# Substitutions in a nanobody against a ribosomal subunit interface protein

The site on this ribosomal subunit interface protein from Candidatus Curtissbacteria poses a problem of mixed chemistry. Acidic, basic and hydrophobic side chains lie close together on strands and a neighboring helix, so a group that suits one residue may sit badly with the next. All structures and outcomes here are computed, and none comes from an experiment.

Target sequence: MKVSITAIHLKEFPKAKEYAQSKIESLAKYHPHLEAVNVRLIGKKSHRGQEQDYYCELIIHIPKHRIEILDSERAINKAIDKAIERAKKTLVRYKEKGISKKHKAAIRAKTVRRI

Starting nanobody: QVQLQESGGGLVQAGGSLRLSCAASERRFGLRAVGWFRQGPGKEREFAAAIDFSEGSTYYADSVKGRFTISRDNDKNTVYLQMNSLKPDDTAVYYCAAARVLVEDDIGDPDLYQYWGQGTQVTVSS

Backbone model:
């Protein structure tokens, strides 16, 4: 699994990078063929400009699929947590969906496959 | 939290047109996709159309392709569903849905959408 972690307008990037790295490494157990995870950590002033919002973008590569996730919170580690939990759910879903689809295809070997 | 509000439903004669609107409380940056789903009387909820906020690609169920057009207003955080050549079979509650996850091959899967509107009724009379 390849991991890339970058930042935009984030003062505490070294700590946030370490936190994100550990959380990303945990994703490998949720899908057997996790190829890559690209992370962008973003600091941005709120719509009104008075408060700092934080975003975690994940681009996740598994065979035949590209999964894009974006979550936000008032703290960077919370944005990372939110994005990682969404990633776990999505990876499990595509592991199970892949297994179910493969099983159905084996049963209906002579049938034209529906889209 | 993203809140979605549908509008534009109503009663229309077969062959007529309606435009549905979906207003989102959050700016485009926080969303990856918006989709329309519908549930007709005694039927399961089905995908109608979706728009990908990453590249602006649009997706349609076969049953509506060529008759429905999904679009967005760049400035107003609003997604539209233009429904032309309406048939009685298009009678349904139409739900707007939004997702922070985009999986291109599965954009029509309702389980990928985290936020749902309350629905707007469309009734097409013969």
């Amino acid at each position: 699994m390849k991991v890339s972690i970058t930042a935009i307008h984030l003062k505490e990037f070294p700590k946030a990078k370490e936190y994100a790295q550990s959380k990303i490494e945990s994703l490998a157990k949720y899908h057997p063929h996790l190829e890559a995870v690209n992370v962008r950590l973003i600091g941005k002033k709120s719509h009104r400009g008075q408060e700092q919002d934080y975003y975690c973008e994940l681009i996740i590569h598994i065979p035949k699929h590209r999964i894009e996730i974006l979550d936000s919170e008032r703290a960077i580690n919370k944005a990372i947590d939110k994005a990682i939990e969404r990633a776990k759910k999505t990876l499990v879903r595509y592991k199970e969906k892949g297994i179910s689809k493969k099983h159905k295809a084996a049963i209906r070997a002579k049938t034209v496959r529906r889209i | 939290q993203v809140q979605l509000q549908e509008s534009g439903g109503g009663l229309v004669q077969a062959g007529g047109s309606l435009r549905l609107s979906c207003a989102a409380s959050e700016r485009r940056f926080g969303l990856r996709a918006v989709g329309w789903f519908r549930q007709g009387p005694g039927k399961e909820r089905e995908f109608a159309a979706a728009i990908d906020f990453s590249e602006g690609s649009t997706y349609y169920a076969d049953s509506v392709k060529g008759r429905f057009t999904i679009s967005r207003d760049n400035d107003k955080n609003t997604v539209y569903l233009q429904m032309n050549s309406l048939k009685p079979d298009d009678t349904a509650v139409y739900y707007c849905a939004a997702a922070r996850v985009l999986v291109e091959d599965d954009i029509g899967d309702p389980d990928l959408y985290q936020y749902w509107g309350q629905g707007t009724q469309v009734t097409v009379s013969s």

Numbering runs sequentially along each chain and follows no antibody scheme. Every substitution is in the binder, and each variant is built on and compared with the running best. That is initially the starting nanobody, which has no reliable docked position and so no contacts we can assign.

## Serine in place of Val103 and Asp105

Small hydroxyl side chains replace a branched hydrocarbon and an acid in CDR3. The pair is expected to hurt. The variant also fails to dock convincingly, leaving no structural explanation.

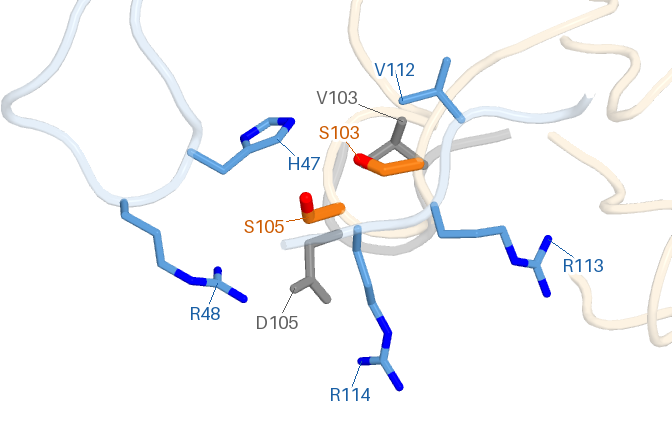
Serine at 103 and 105 (old side chains gray, new orange, target blue), with target His47, Arg48 and Arg114, the old binder overlaid on the new pose. The close-ups each come from a single predicted structure, whose polar contacts are dashed; the text counts only contacts that most of the models share.

## Isoleucine in place of Val103

This lengthens the CDR3 side chain by one carbon and keeps its branching. Conservative as it is, the substitution is computed to be unfavorable. Placement stays uncertain, so I cannot blame a particular clash.

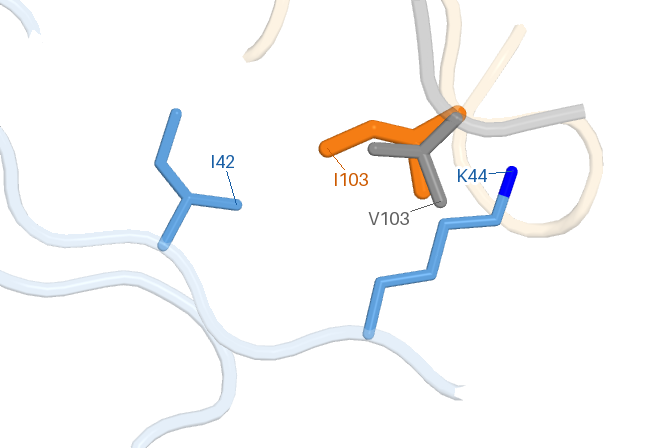
Isoleucine at 103 with target Ile42 and Lys44, the old binder overlaid on the new pose.

## Serine in place of Arg32, glycine in place of Glu104

CDR1 loses a positive charge, while CDR3 loses a negative one and gains backbone freedom. Together they are expected to hurt, and no dependable pose emerges to show why.

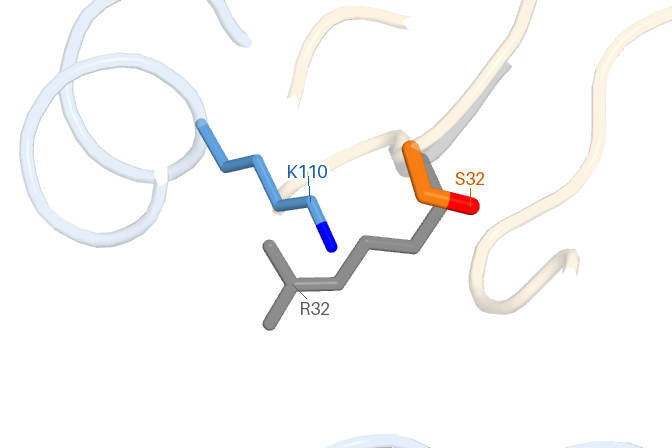
Serine at 32 with target Lys110, the old binder overlaid on the new pose.

## Serine in place of Arg32, alanine in place of Ser54

The same CDR1 substitution now comes with removal of a CDR2 hydroxyl. The computed result is unfavorable, with docking still unresolved. Serine at 32 is common to both pairs, but neither tests it alone.

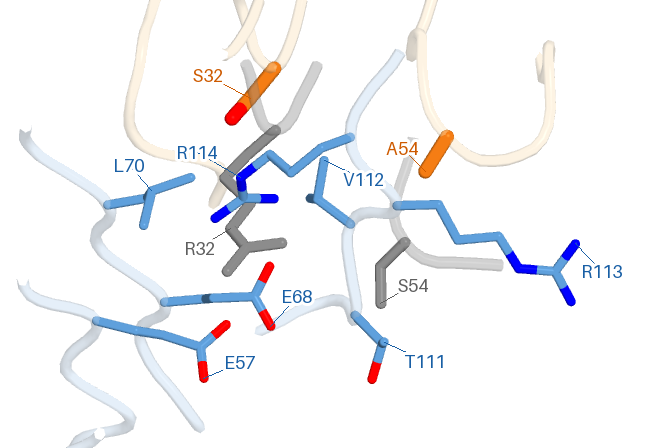
Serine at 32 and alanine at 54, with target residues including Glu57, Glu68 and Leu70.

## Valine in place of Phe29

An aromatic ring in CDR1 gives way to a smaller aliphatic group. This is expected to hurt. Lost packing surface is conceivable, though neither design is placed well enough to tell.

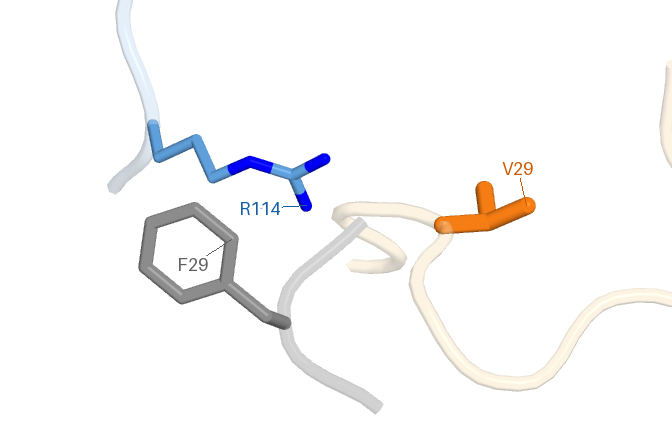
Valine at 29 with target Arg114, the old binder overlaid on the new pose.

## Lysine in place of Arg32, tyrosine in place of Leu112

CDR1 keeps its charge on a different group, and CDR3 gains a phenol ring. The combination is computed to be unfavorable, with no trustworthy contacts to interpret.

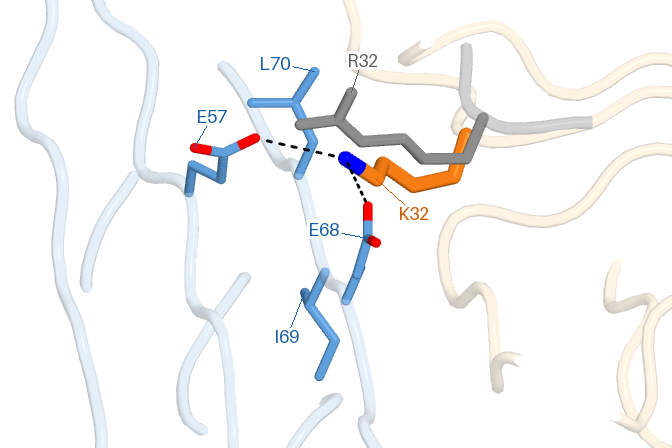
Lysine at 32 with target Glu57, Glu68, Ile69 and Leu70.

## Threonine in place of Val101, tryptophan in place of Gln114

Within CDR3, one position becomes more polar and another large and aromatic. These substitutions are expected to hurt, and the nanobody remains without a settled position.

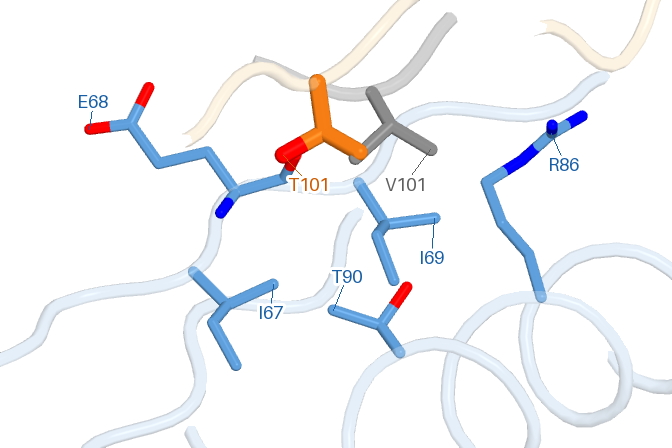
Threonine at 101 with target residues including Ile69, Arg86 and Thr90.

## Glutamate in place of Leu102

A hydrophobic CDR3 side chain becomes an acid. The prediction is unfavorable. Repulsion from the target's own acids is possible, but the pose is too uncertain to establish it.

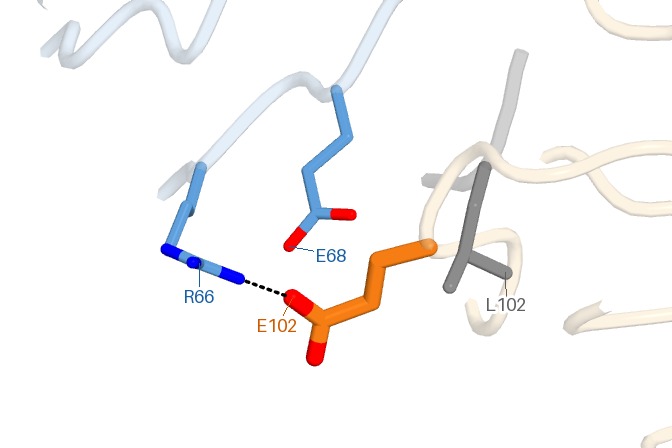
Glutamate at 102 with target Arg66 and Glu68.

## Threonine in place of Arg27

A long, basic CDR1 residue becomes short and neutral. The computed effect is about neutral, so the starting nanobody remains the running best. Thr27 makes no persistent contact with the target, which fits that indifference.

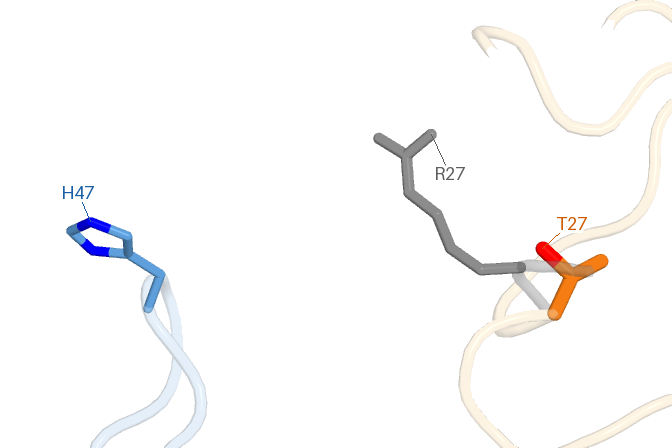
Threonine at 27 with target His47.

## Arginine in place of Glu55, isoleucine in place of Val101

This reverses a charge in CDR2 and enlarges a hydrophobic residue in CDR3, neither of which has assignable contacts beforehand. The pair is expected to help greatly, and both substitutions enter the running best.

The nanobody now has a defined pose. Arg55 forms a salt bridge with target Glu68, although it also lies near the like charge of target Arg66. Ile101 rests against target Ile69 and Arg86. Plausibly, the charge reversal turns repulsion from Glu68 into attraction while isoleucine fills space between strand and helix. Their separate contributions are unknown.

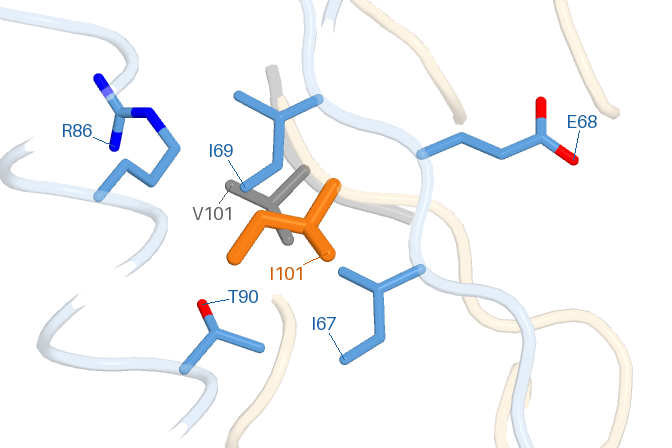
Isoleucine at 101 with target residues including Ile69, Arg86 and Thr90.

## Leucine in place of Arg32

In the running best, this CDR1 arginine forms salt bridges with target Glu57 and Glu68 and lies against Glu68 and Leu70. Leucine is computed to be favorable and is carried forward.

Leu32 gives up the salt bridges but packs against target Glu68, Ile69 and Leu70. The pose shifts, and binder Arg28 gains a salt bridge with target Glu51 and a backbone hydrogen bond to target Tyr55. Exposed ion pairs compete with water, so nonpolar packing may be worth more here, though the repositioning could also supply the benefit.

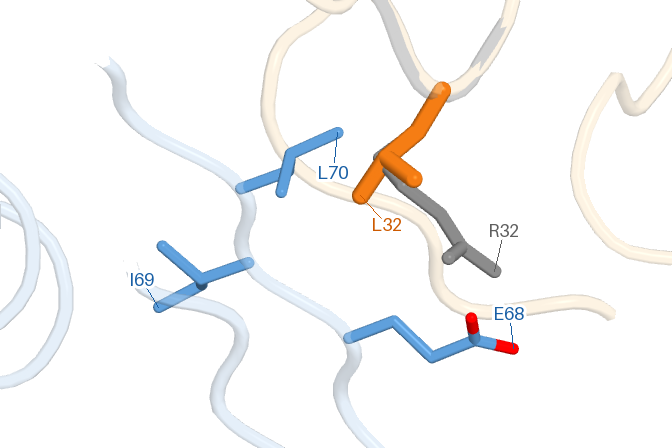
Leucine at 32 with target Glu68, Ile69 and Leu70, the old binder overlaid on the new pose.

## Leucine in place of Val103, serine in place of Asp106

In CDR3, Val103 nestles against target Ile67 and Tyr94, and Asp106 both touches that tyrosine and hydrogen-bonds to it. Replacing them is expected to hurt badly.

The reliable pose disappears. Leucine may fit poorly where valine sat, and serine may be too short to reach Tyr94. Either could account for the loss.

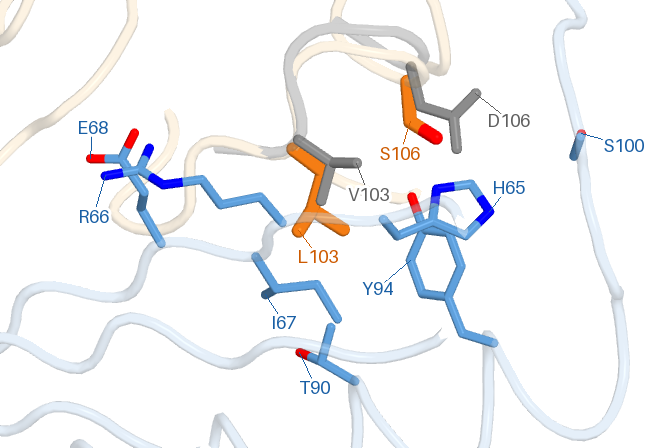
Leucine at 103 and serine at 106, overlaid on the earlier design's pose, with target residues including Ile67, Thr90 and Tyr94.

## Aspartate in place of Gly56, tyrosine in place of Thr58

These CDR2 positions are peripheral: Gly56 has no lasting target contact, and Thr58 only grazes target Ala109 and Lys110. The variant is computed to be strongly unfavorable.

Asp56 brushes target Lys110, Tyr58 packs against it, and binder Glu104 gains a main-chain hydrogen bond with target Arg66. These added contacts do not explain the outcome. Losing glycine's flexibility might strain the loop, but that is conjecture.

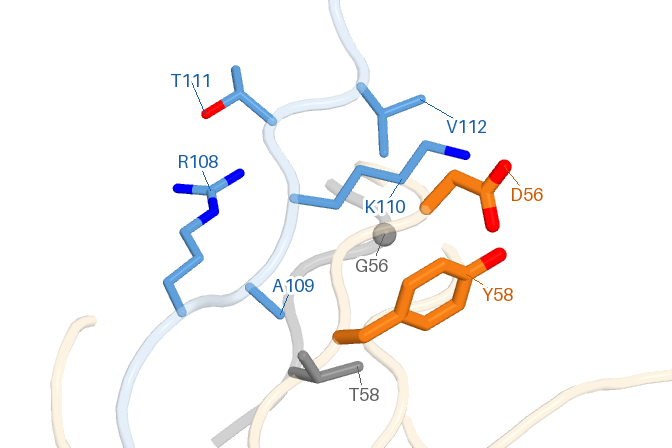
Aspartate at 56 and tyrosine at 58, with the target segment from Arg108 to Val112.

## Lysine in place of Ser54, tyrosine in place of Leu102

Ser54 in CDR2 hydrogen-bonds to target Glu68. Leu102 in CDR3 lies against the same glutamate and pairs with it backbone to backbone. The two substitutions are expected to help, and this variant becomes the running best.

The pose shifts, and Lys54 forms salt bridges with target Glu57 and Glu68, the acids once engaged by Arg32. Tyr102 keeps leucine's packing and backbone bond. Restored charge pairing is an attractive explanation, but tyrosine may contribute too.

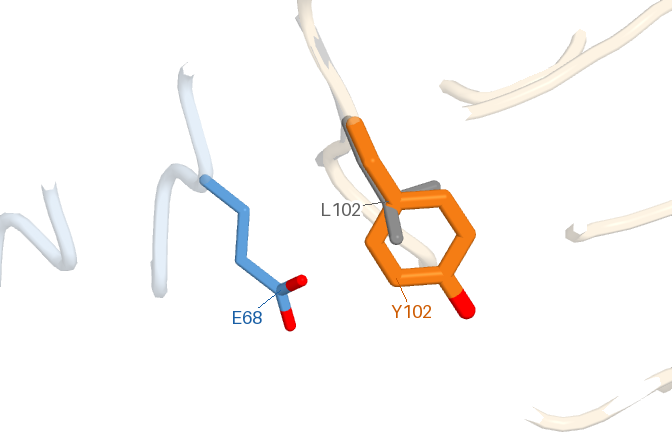
Tyrosine at 102 with target Glu68.

## Aspartate in place of Arg100, methionine in place of Tyr102

Arg100 in CDR3 makes a main-chain hydrogen bond with target Leu70 and a salt bridge with Asp71, and it leans on target Arg86 despite their shared charge. Tyr102 holds target Glu68 through packing and a backbone bond. The computed effect of replacing both is severely unfavorable.

Docking becomes unreliable. Aspartate might have suited Arg86, but it would probably repel Asp71 and offer less packing surface. Methionine's share cannot be separated out.

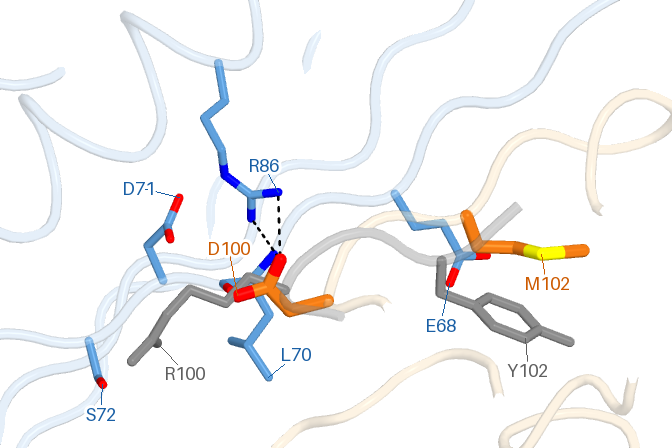
Aspartate at 100 and methionine at 102, with target residues including Glu68, Asp71 and Arg86.

## Arginine in place of Leu32, serine in place of Lys54

Both positions revert to their starting residues. Beforehand, Leu32 covers target Glu68, Ile69 and Leu70, while Lys54 pairs with target Glu57 and Glu68. The reversal is expected to hurt considerably.

In a shifted pose, Arg32 regains its salt bridges to both acids but lacks leucine's contact with Ile69, and Ser54 makes no stable contact. This suggests that dividing packing and charge between two positions works better than having arginine do both.

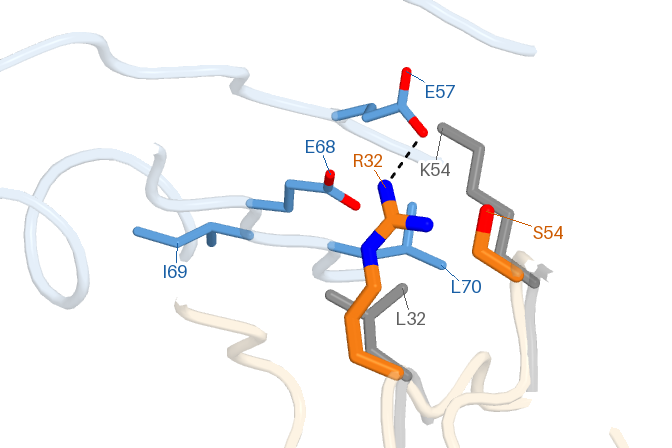
Arginine at 32 and serine at 54, with target Glu57, Glu68, Ile69 and Leu70.

## What this target wants from a binder

The best design overall carries Leu32, Lys54, Arg55, Ile101 and Tyr102. Its modelled interface is confident, and it is predicted to be far better than the start.

Final nanobody: QVQLQESGGGLVQAGGSLRLSCAASERRFGLLAVGWFRQGPGKEREFAAAIDFKRGSTYYADSVKGRFTISRDNDKNTVYLQMNSLKPDDTAVYYCAAARIYVEDDIGDPDLYQYWGQGTQVTVSS

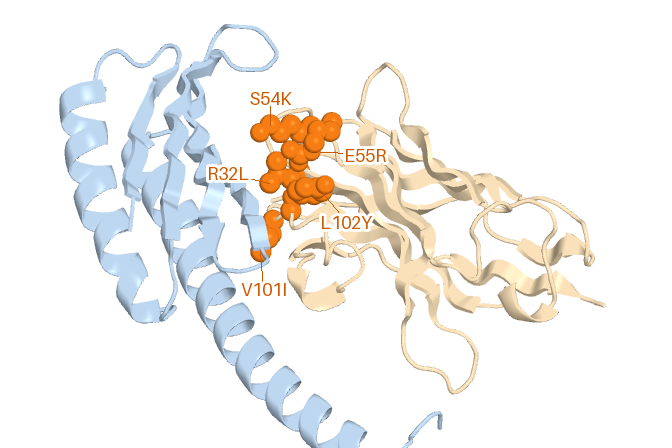
The whole final complex, with the target pale blue, the binder pale orange and side chains that differ from the start as orange spheres.

The predictions favor a CDR3 that pairs its backbone with the target's strand, through binder Arg100 to Leu70 and binder Tyr102 to Glu68. Around that pairing, they favor positive side chains facing the target's acids: Lys54 toward Glu57 and Glu68, Arg55 toward Glu68, and Arg100 toward Asp71. Along the target's helix the charges reverse, with binder Asp106 meeting Lys97 and Tyr94, and binder Asp111 meeting Arg93.

Nonpolar packing completes the modelled interface. Binder Phe29 lies on target Tyr55, Leu32 on the stretch from Glu68 to Leu70, Ile101 on Arg86, and Val103 on Ile67 and Tyr94. Of these, leucine at 32 has the most direct support, having been tested alone in a docked design.

The predictions argue against acids at binder positions 55, 100 and 102, shrinking Phe29 or Asp106, replacing Val103, and adding bulk at 56 and 58. Those cautions are tentative, since they rest on paired substitutions or on designs without a reliable pose.